# Editing a nanobody against a TauD/TfdA family dioxygenase

The surface covered by this nanobody, on a TauD/TfdA family dioxygenase from Alphaproteobacteria, comprised a helix bearing acidic side chains, an adjoining hydrophobic patch and an arginine-bearing loop. All structures and binding effects here were computed rather than measured, and may be mistaken.

Target sequence: MELSHRMRPCRYVVLGCLDPGVPPVATTLLDRHTVNFSPNERALLRSAAVLVRSGRRSFYSTFLPEGEEYLRFDVGCMEAVDDRGREAIRMLEDRLAQSSPVEHHWQTGEILVIDNWRALHGRARTGVAVGRRLLRIMIDG

Starting nanobody: QLQLVESGGGLVQAGGSMRLSCAASRNVKNFAMGWHRQAPGKQRELVAKIKGSDTDYADSVKGRFTISRDNTKNTVYLQMNSLKVEDTAVYYCAAEIEVIGYEYWGQGTQVTVSS

Modelled complex:
């Protein structure tokens, strides 16, 4: 994916299961609208600045764009640059940690289409799983 | 960033008991907290997990190990009883945000069980 696409998350993620793994590893899904951020929390997400690292490149962003079309949060590549950014990350971590995601349990041949602007997704935590293979296709909005 | 620091490891005789502690740098009451271990030459494995009041254990430690937490101290514990030589490993504390599959890890503490 080109860096210009990284400035704006893809709209859809299509996952196709080639092998669910041993032990099988589910995909977690959470509709971000069910988090019910307060007006102050949304204001924090719109205004807090973060440095987004993408390989050897970086850019500044917020968590929630002006129109609130998507939510940008990736603990592994986003770094707070001030106290407001640190507050936003802590608030997001706490709210997401208390959320109850839906788990999609894979069978070979299944396809899942995720609205990446609406849903947060991840993989269920396991120790070590071998053989898990998902085909991933990203579609811009 | 959330920091996790394990303590309480050391040398113990088989059949003995030991309690591990994991101190978090901030409140982790909403996180799924877990203990993992890695024996030499083996892959890291989940030992015990706690989220809210729900607990889960690896079969190899059920009935011998107990995970618990004290949210007022931001601390998670692993009580290990009836220790066996095969329990020898580096034990790691982890904090998970399940919805995005992200984990924070401690540095680990060595547990050595002698025969």
């Amino acid at each position: 994916m080109e860096l210009s696409h990284r400035m704006r998350p893809c709209r859809y993620v299509v996952l196709g299961c080639l092998d669910p793994g041993v032990p099988p590893v589910a995909t977690t899904l959470l509709d971000r609208h069910t988090v019910n951020f307060s007006p102050n929390e949304r204001a924090l997400l719109r205004s807090a600045a973060v440095l987004v690292r993408s390989g050897r490149r970086s850019f500044y962003s917020t968590f929630l764009p002006e129109g609130e079309e998507y939510l940008r949060f990736d603990v592994g590549c986003m770094e707070a640059v001030d106290d407001r950014g640190r507050e936003a990350i802590r608030m997001l971590e706490d709210r997401l940690a208390q959320s109850s995601p839906v788990e999609h349990h894979w069978q070979t041949g299944e396809i899942l289409v995720i609205d990446n602007w609406r849903a947060l997704h991840g993989r269920a935590r396991t120790g070590v799983a071998v053989g898990r293979r998902l085909l991933r296709i990203m579609i811009d909005g | 960033q959330l920091q996790l620091v394990e303590s309480g490891g050391g040398l113990v005789q088989a059949g003995g008991s030991m309690r591990l502690s994991c101190a978090a740098s901030r409140n982790v009451k909403n996180f799924a907290m877990g203990w993992h271990r890695q024996a030499p030459g083996k892959q890291r494995e989940l030992v015990a997990k706690i989220k809210g009041s729900d607990t889960d254990y690896a079969d190899s430690v059920k009935g011998r190990f107990t995970i618990s937490r004290d949210n007022t101290k931001n601390t998670v514990y692993l009580q290990m009883n009836s220790l066996k030589v095969e329990d020898t490993a580096v034990y790691y504390c982890a904090a998970e945000i399940e919805v995005i599959g992200y984990e924070y890890w401690g540095q680990g503490t060595q547990v050595t069980v002698s025969s």

Numbering runs sequentially along each chain, without an antibody scheme. Each candidate was compared with the parent, the best design up to that point.

## F31Y + Y102K

The binder's F31, in CDR1, rested on target A97, and its Y102, in CDR3, on target V75. Replacing both was predicted to weaken binding, so the parent stayed. Each new residue kept the same partner, but binder R26 lost its salt bridge to target D94, a possible cost that could not be assigned to either edit.

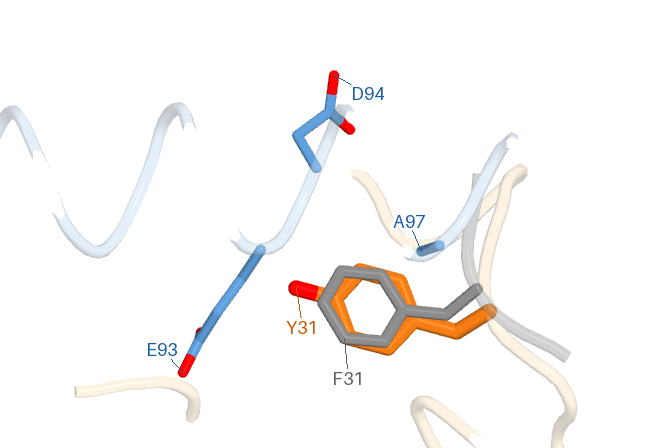
F31Y near target E93, D94 and A97, with the old side chain gray, the new one orange and target residues blue. Each close-up shows one of several predicted models, with close polar atoms joined by dashes; only those that persist from model to model count as bonds in the text.

## E103D

In CDR3, E103 lay against target R125 and formed a salt bridge with it. Shortening it left predicted binding about the same, and the edit was not kept. Aspartate gave up the packing but preserved the charge pair, which may have sufficed.

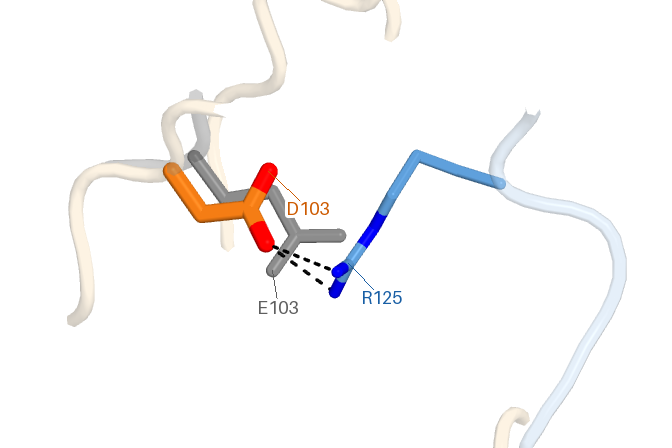
E103D beside target R125.

## I97K + E98L

Binder I97 touched E93 and L96 on the target helix, while its CDR3 neighbor E98 hydrogen-bonded through its backbone to target T28. This candidate was predicted to bind far more weakly and was dropped. It could not be placed reliably on the target. A charge at a hydrophobic contact was a plausible but unisolated cause.

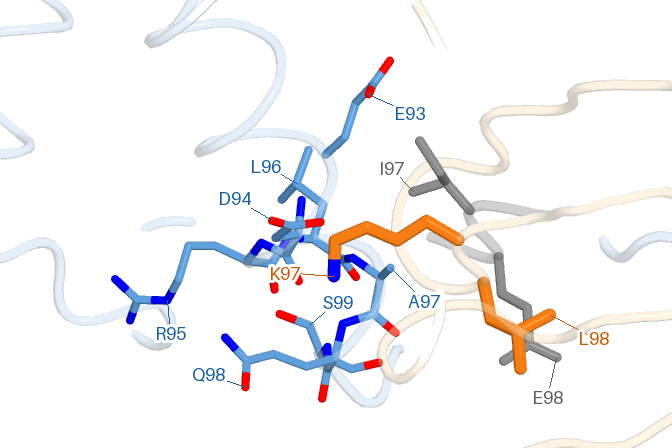
I97K + E98L laid onto the parent's pose, along target residues E93 to S99.

## Y104H

Y104 of CDR3 leaned on target E93 and hydrogen-bonded to it. Histidine was predicted to weaken binding and was set aside. It held no lasting contact, perhaps because it lacked the reach of tyrosine's hydroxyl.

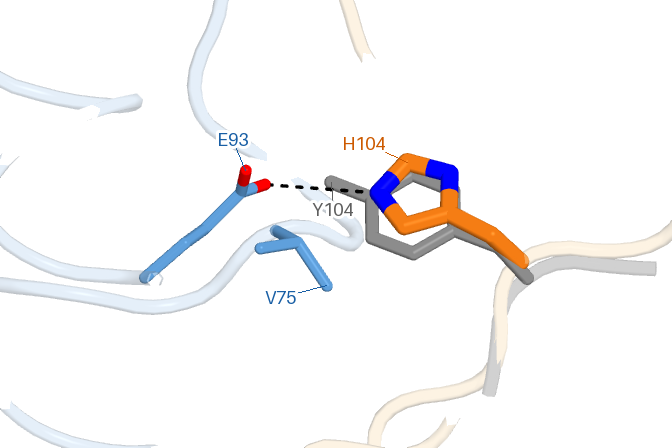
Y104H with target V75 and E93.

## R26K + Y102H + Y104F

In CDR1, R26 lay against target R90 and formed salt bridges with target E93 and D94. Binder Y102 and Y104 met target V75 and E93, respectively. Predicted binding fell sharply, leaving the parent in place. No dependable pose emerged, although altering two partners of the acidic helix may have loosened that attachment.

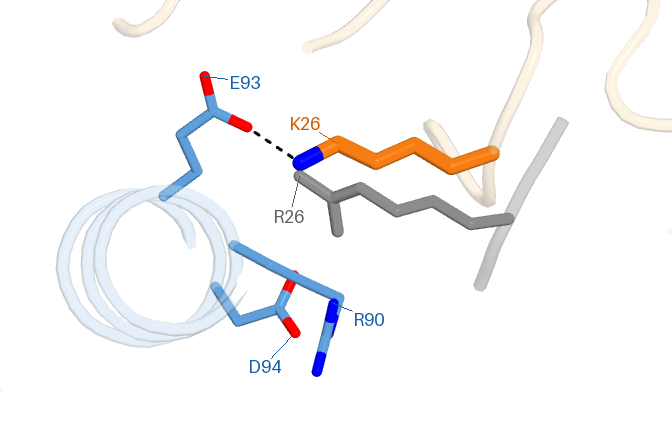
R26K with target R90, E93 and D94.

## I97E + E103L + Y104W

These CDR3 edits replaced I97 and Y104, both on the target helix, and E103, which paired with target R125. The candidate was predicted to bind much more weakly and was discarded. Its placement was uncertain, so any explanation, such as repulsion between the new glutamate and target E93, remained conjecture.

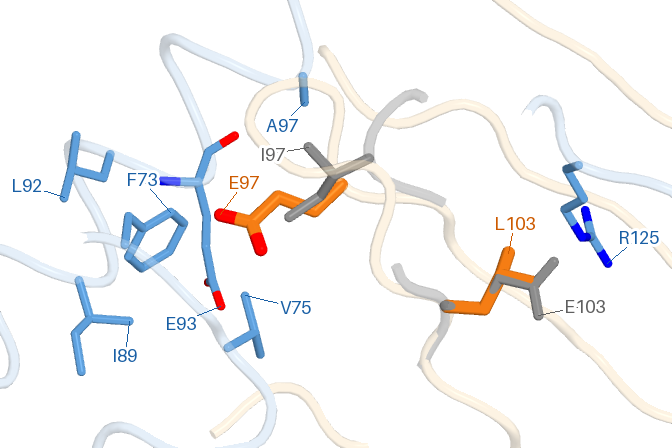
I97E + E103L laid onto the parent's pose, near target residues including E93, A97 and R125.

## E98Q

Binder E98 held target T28 through a backbone hydrogen bond. Glutamine was predicted to strengthen binding, and this candidate became the parent. That bond survived, binder F31 reached target E93, and binder V99 lost a backbone bond to target G122. These contacts did not clearly explain the gain, though removing a negative charge may have helped.

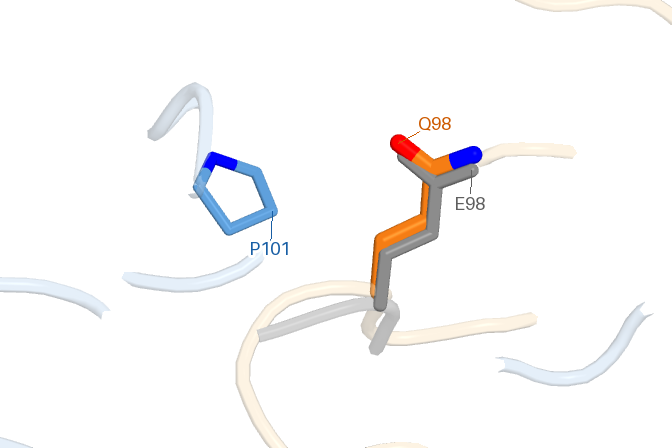
E98Q near target P101.

## N30Y + Y102Q

N30 in CDR1 touched target A97 and Q98, while binder Y102 touched target V75. Together the edits were predicted to tighten binding, and both were carried forward. Y30 lay across target D94 and Q98, and Q102 retained target V75. Binder E96 and Q98 gained hydrogen bonds to the target's arginine-bearing loop, perhaps outweighing binder E103's lost salt bridge. Neither edit could be credited alone.

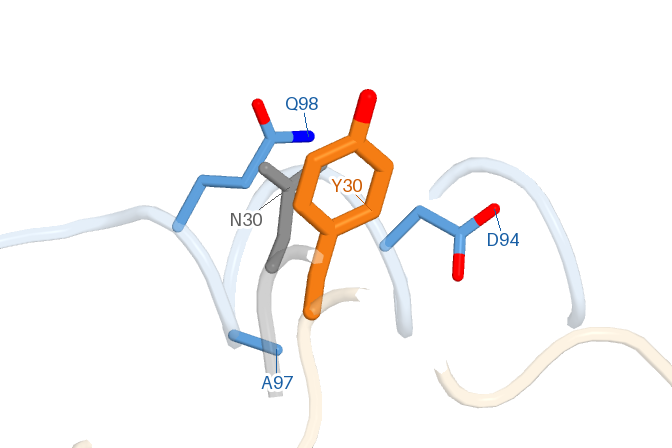
N30Y with target D94, A97 and Q98.

## R26Y

Binder R26 supplied a positive partner for target E93 and D94. With tyrosine there, the nanobody was predicted to bind far more weakly, so arginine stayed. Y26 touched target R90 and hydrogen-bonded to target E93, but a neutral hydroxyl apparently could not replace two salt bridges.

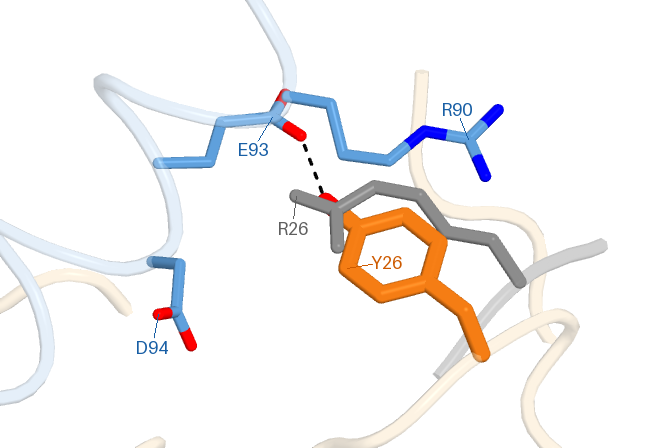
R26Y beside target R90, E93 and D94.

## I97V

In the parent, I97 sat against target E93, L96 and A97. Trimming it by one carbon was predicted to weaken binding, and isoleucine was retained. Valine reached the same three residues but probably filled the space less snugly. Binder K49 also came close to target R125, a potentially repulsive pairing.

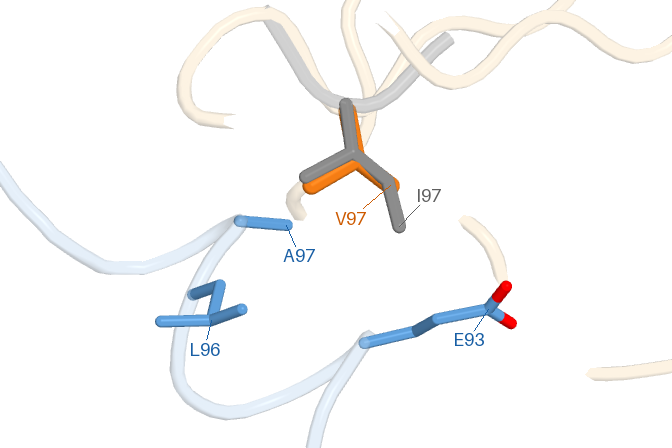
I97V against target E93, L96 and A97.

## E96I

E96 in CDR3 touched and hydrogen-bonded to target T126. The isoleucine candidate was predicted to bind more tightly and became the parent. I96 lay against target R123, R125 and T126, while framework residues Q43 and L46 reached target V130 and R125, respectively. Arginine has a hydrocarbon stem and threonine a methyl group, which may explain why this polar loop suited a nonpolar partner.

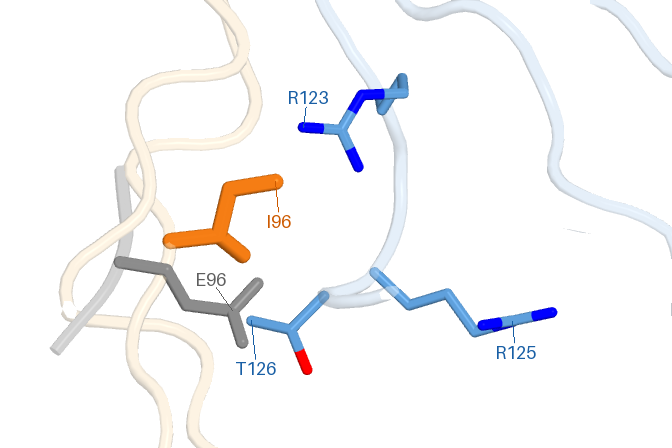
E96I with target R123, R125 and T126.

## G52R

G52 in CDR2 had no regular contact with the target. Arginine made little difference to predicted binding and was not adopted here. It only grazed target Q98, probably too lightly to matter.

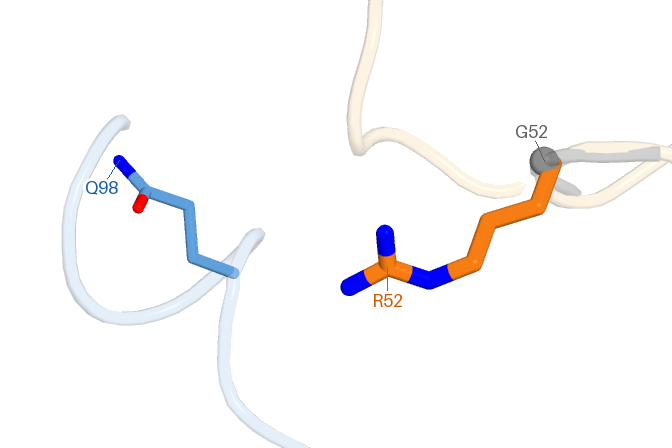
G52R near target Q98.

## F31M

The ring of binder F31 rested on target A97. Methionine was predicted to bind about as well, and the parent was unchanged. The contact became marginal, suggesting that the ring contributed little.

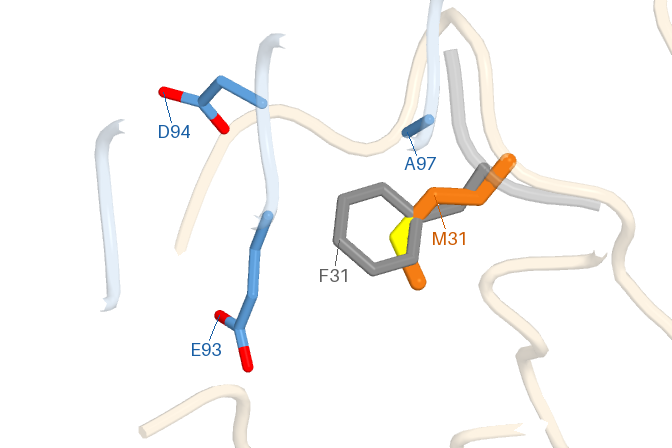
F31M with target E93, D94 and A97.

## I100T

I100 in CDR3 sat among hydrophobic target residues F73, L96 and L120. Predicted binding was essentially unchanged with threonine, which was not kept. T100 only brushed target F73, L96, H121 and G122. New packing by binder V99 on target L120 may have compensated.

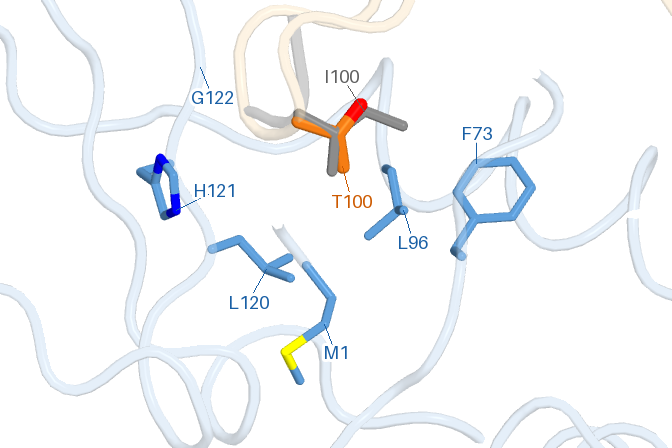
I100T among target residues including F73, L96 and L120.

## V99W

V99 in CDR3 nestled against target L30, L96 and P101, with a backbone bond to target H121. Tryptophan was predicted to weaken binding greatly and was rejected. It reached further target residues, including T28 and L120, but the nanobody shifted, and its framework H36 and Q43 lost target T126 and V130. The ring was probably too bulky for the parent's fit.

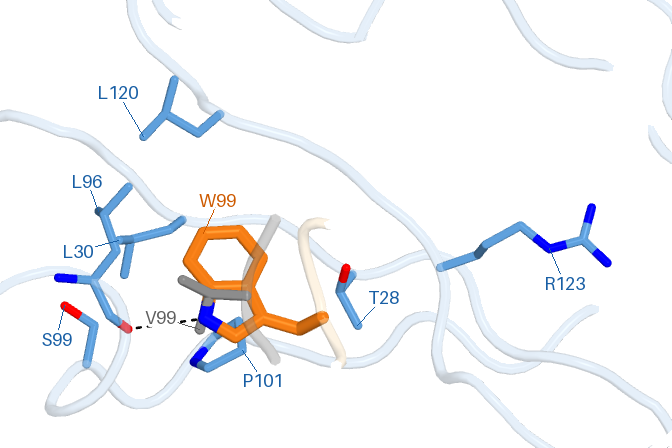
V99W, with the parent laid onto the new pose, near target T28, L30, L96, P101 and L120.

## Q98Y + Y104R

Binder Q98 hydrogen-bonded to target T28, R123 and A124, and binder Y104 to target E93. The pair of edits was predicted to weaken binding and was dropped. Y98 kept its backbone bonds but lost the bond to target A124, while R104 left target E93 and merely skimmed target V75. Either loss could have contributed.

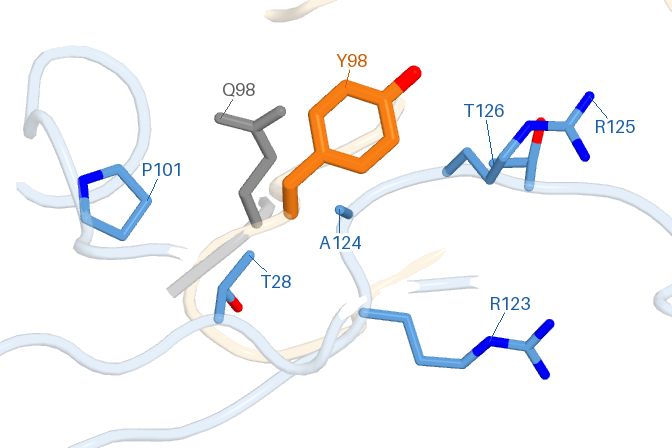
Q98Y near target T28, P101 and R123 to T126.

## K29E + G52R + I96L

Neither K29 in CDR1 nor G52 in CDR2 consistently touched the target, whereas binder I96 met target R123, R125 and T126. This combination was predicted to strengthen binding, and all three edits entered the parent. E29 still lacked a steady partner, R52 hydrogen-bonded to the backbone of target Q98, and binder L96 lay on target R125 and T126. The new bond may have helped, but G52R alone had been neutral, so no single edit earned the credit.

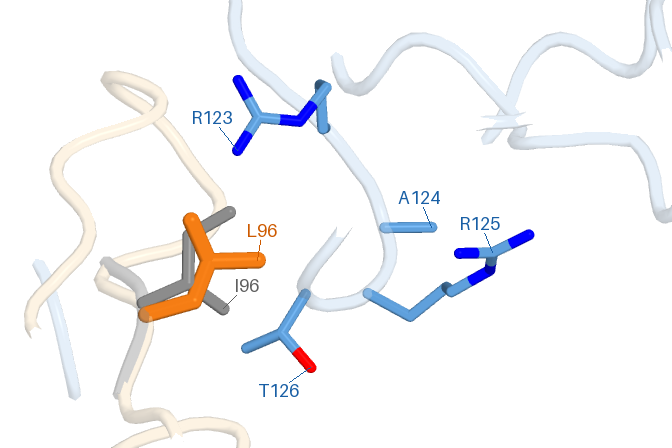
I96L beside target R123, A124, R125 and T126.

## L96T + Q98Y + Y104F

Binder L96 touched target R125 and T126, binder Q98 bonded to target T28, R123 and A124, and binder Y104 bonded to target E93. Changing all three was predicted to weaken binding severely, and the parent stood. T96 kept its partners, and Y98 exchanged the bond to target A124 for one to target E103. F104, lacking a hydroxyl, lost steady contact, and binder R52 lost its hydrogen bond. These losses may have acted together.

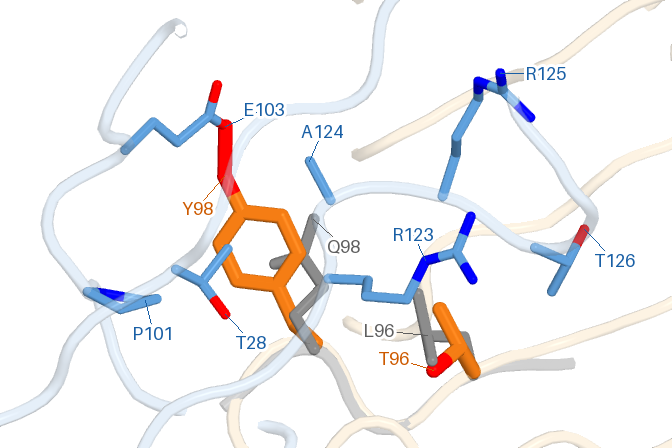
Q98Y + L96T near target T28, P101, E103 and R123 to T126.

## The resulting design

The best design carried K29E + N30Y + G52R + E96L + E98Q + Y102Q. It was predicted to bind far more tightly than the starting nanobody, with a confidently modelled interface.

Final nanobody: QLQLVESGGGLVQAGGSMRLSCAASRNVEYFAMGWHRQAPGKQRELVAKIKRSDTDYADSVKGRFTISRDNTKNTVYLQMNSLKVEDTAVYYCAALIQVIGQEYWGQGTQVTVSS

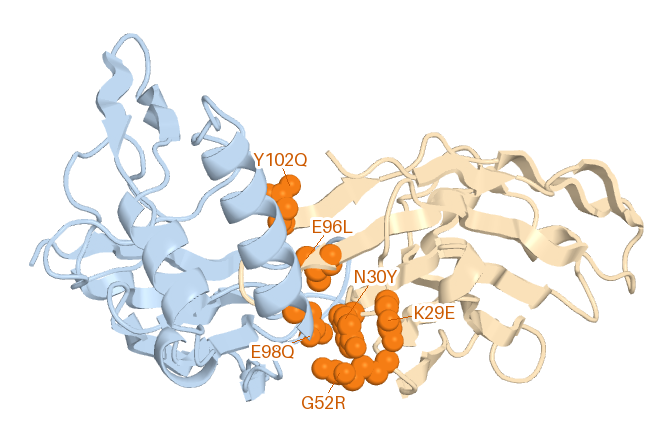
The final complex, with the target pale blue, the binder pale orange and side chains that differ from the start as orange spheres.

## What this target wants from a binder

At the target helix, the predictions favored arginine at binder position 26 for target E93 and D94, tyrosine at 104 for a hydrogen bond to target E93, and isoleucine at 97 for close packing. In the hydrophobic patch, they favored compact valine over tryptophan at binder position 99.

Along the target loop from R123 to T126, they preferred uncharged residues to the binder's original glutamates: isoleucine or leucine at 96 and glutamine at 98. Binder E29, Y30, R52 and Q102 were favored only in combinations, while F31M, I100T and E103D were tolerated.

The predictions argued against removing the charge at binder position 26, shrinking 97 or putting a bulky ring at 99. Every candidate that charged binder position 97 or replaced Y104 was also predicted to bind more weakly, although most of those carried other edits too.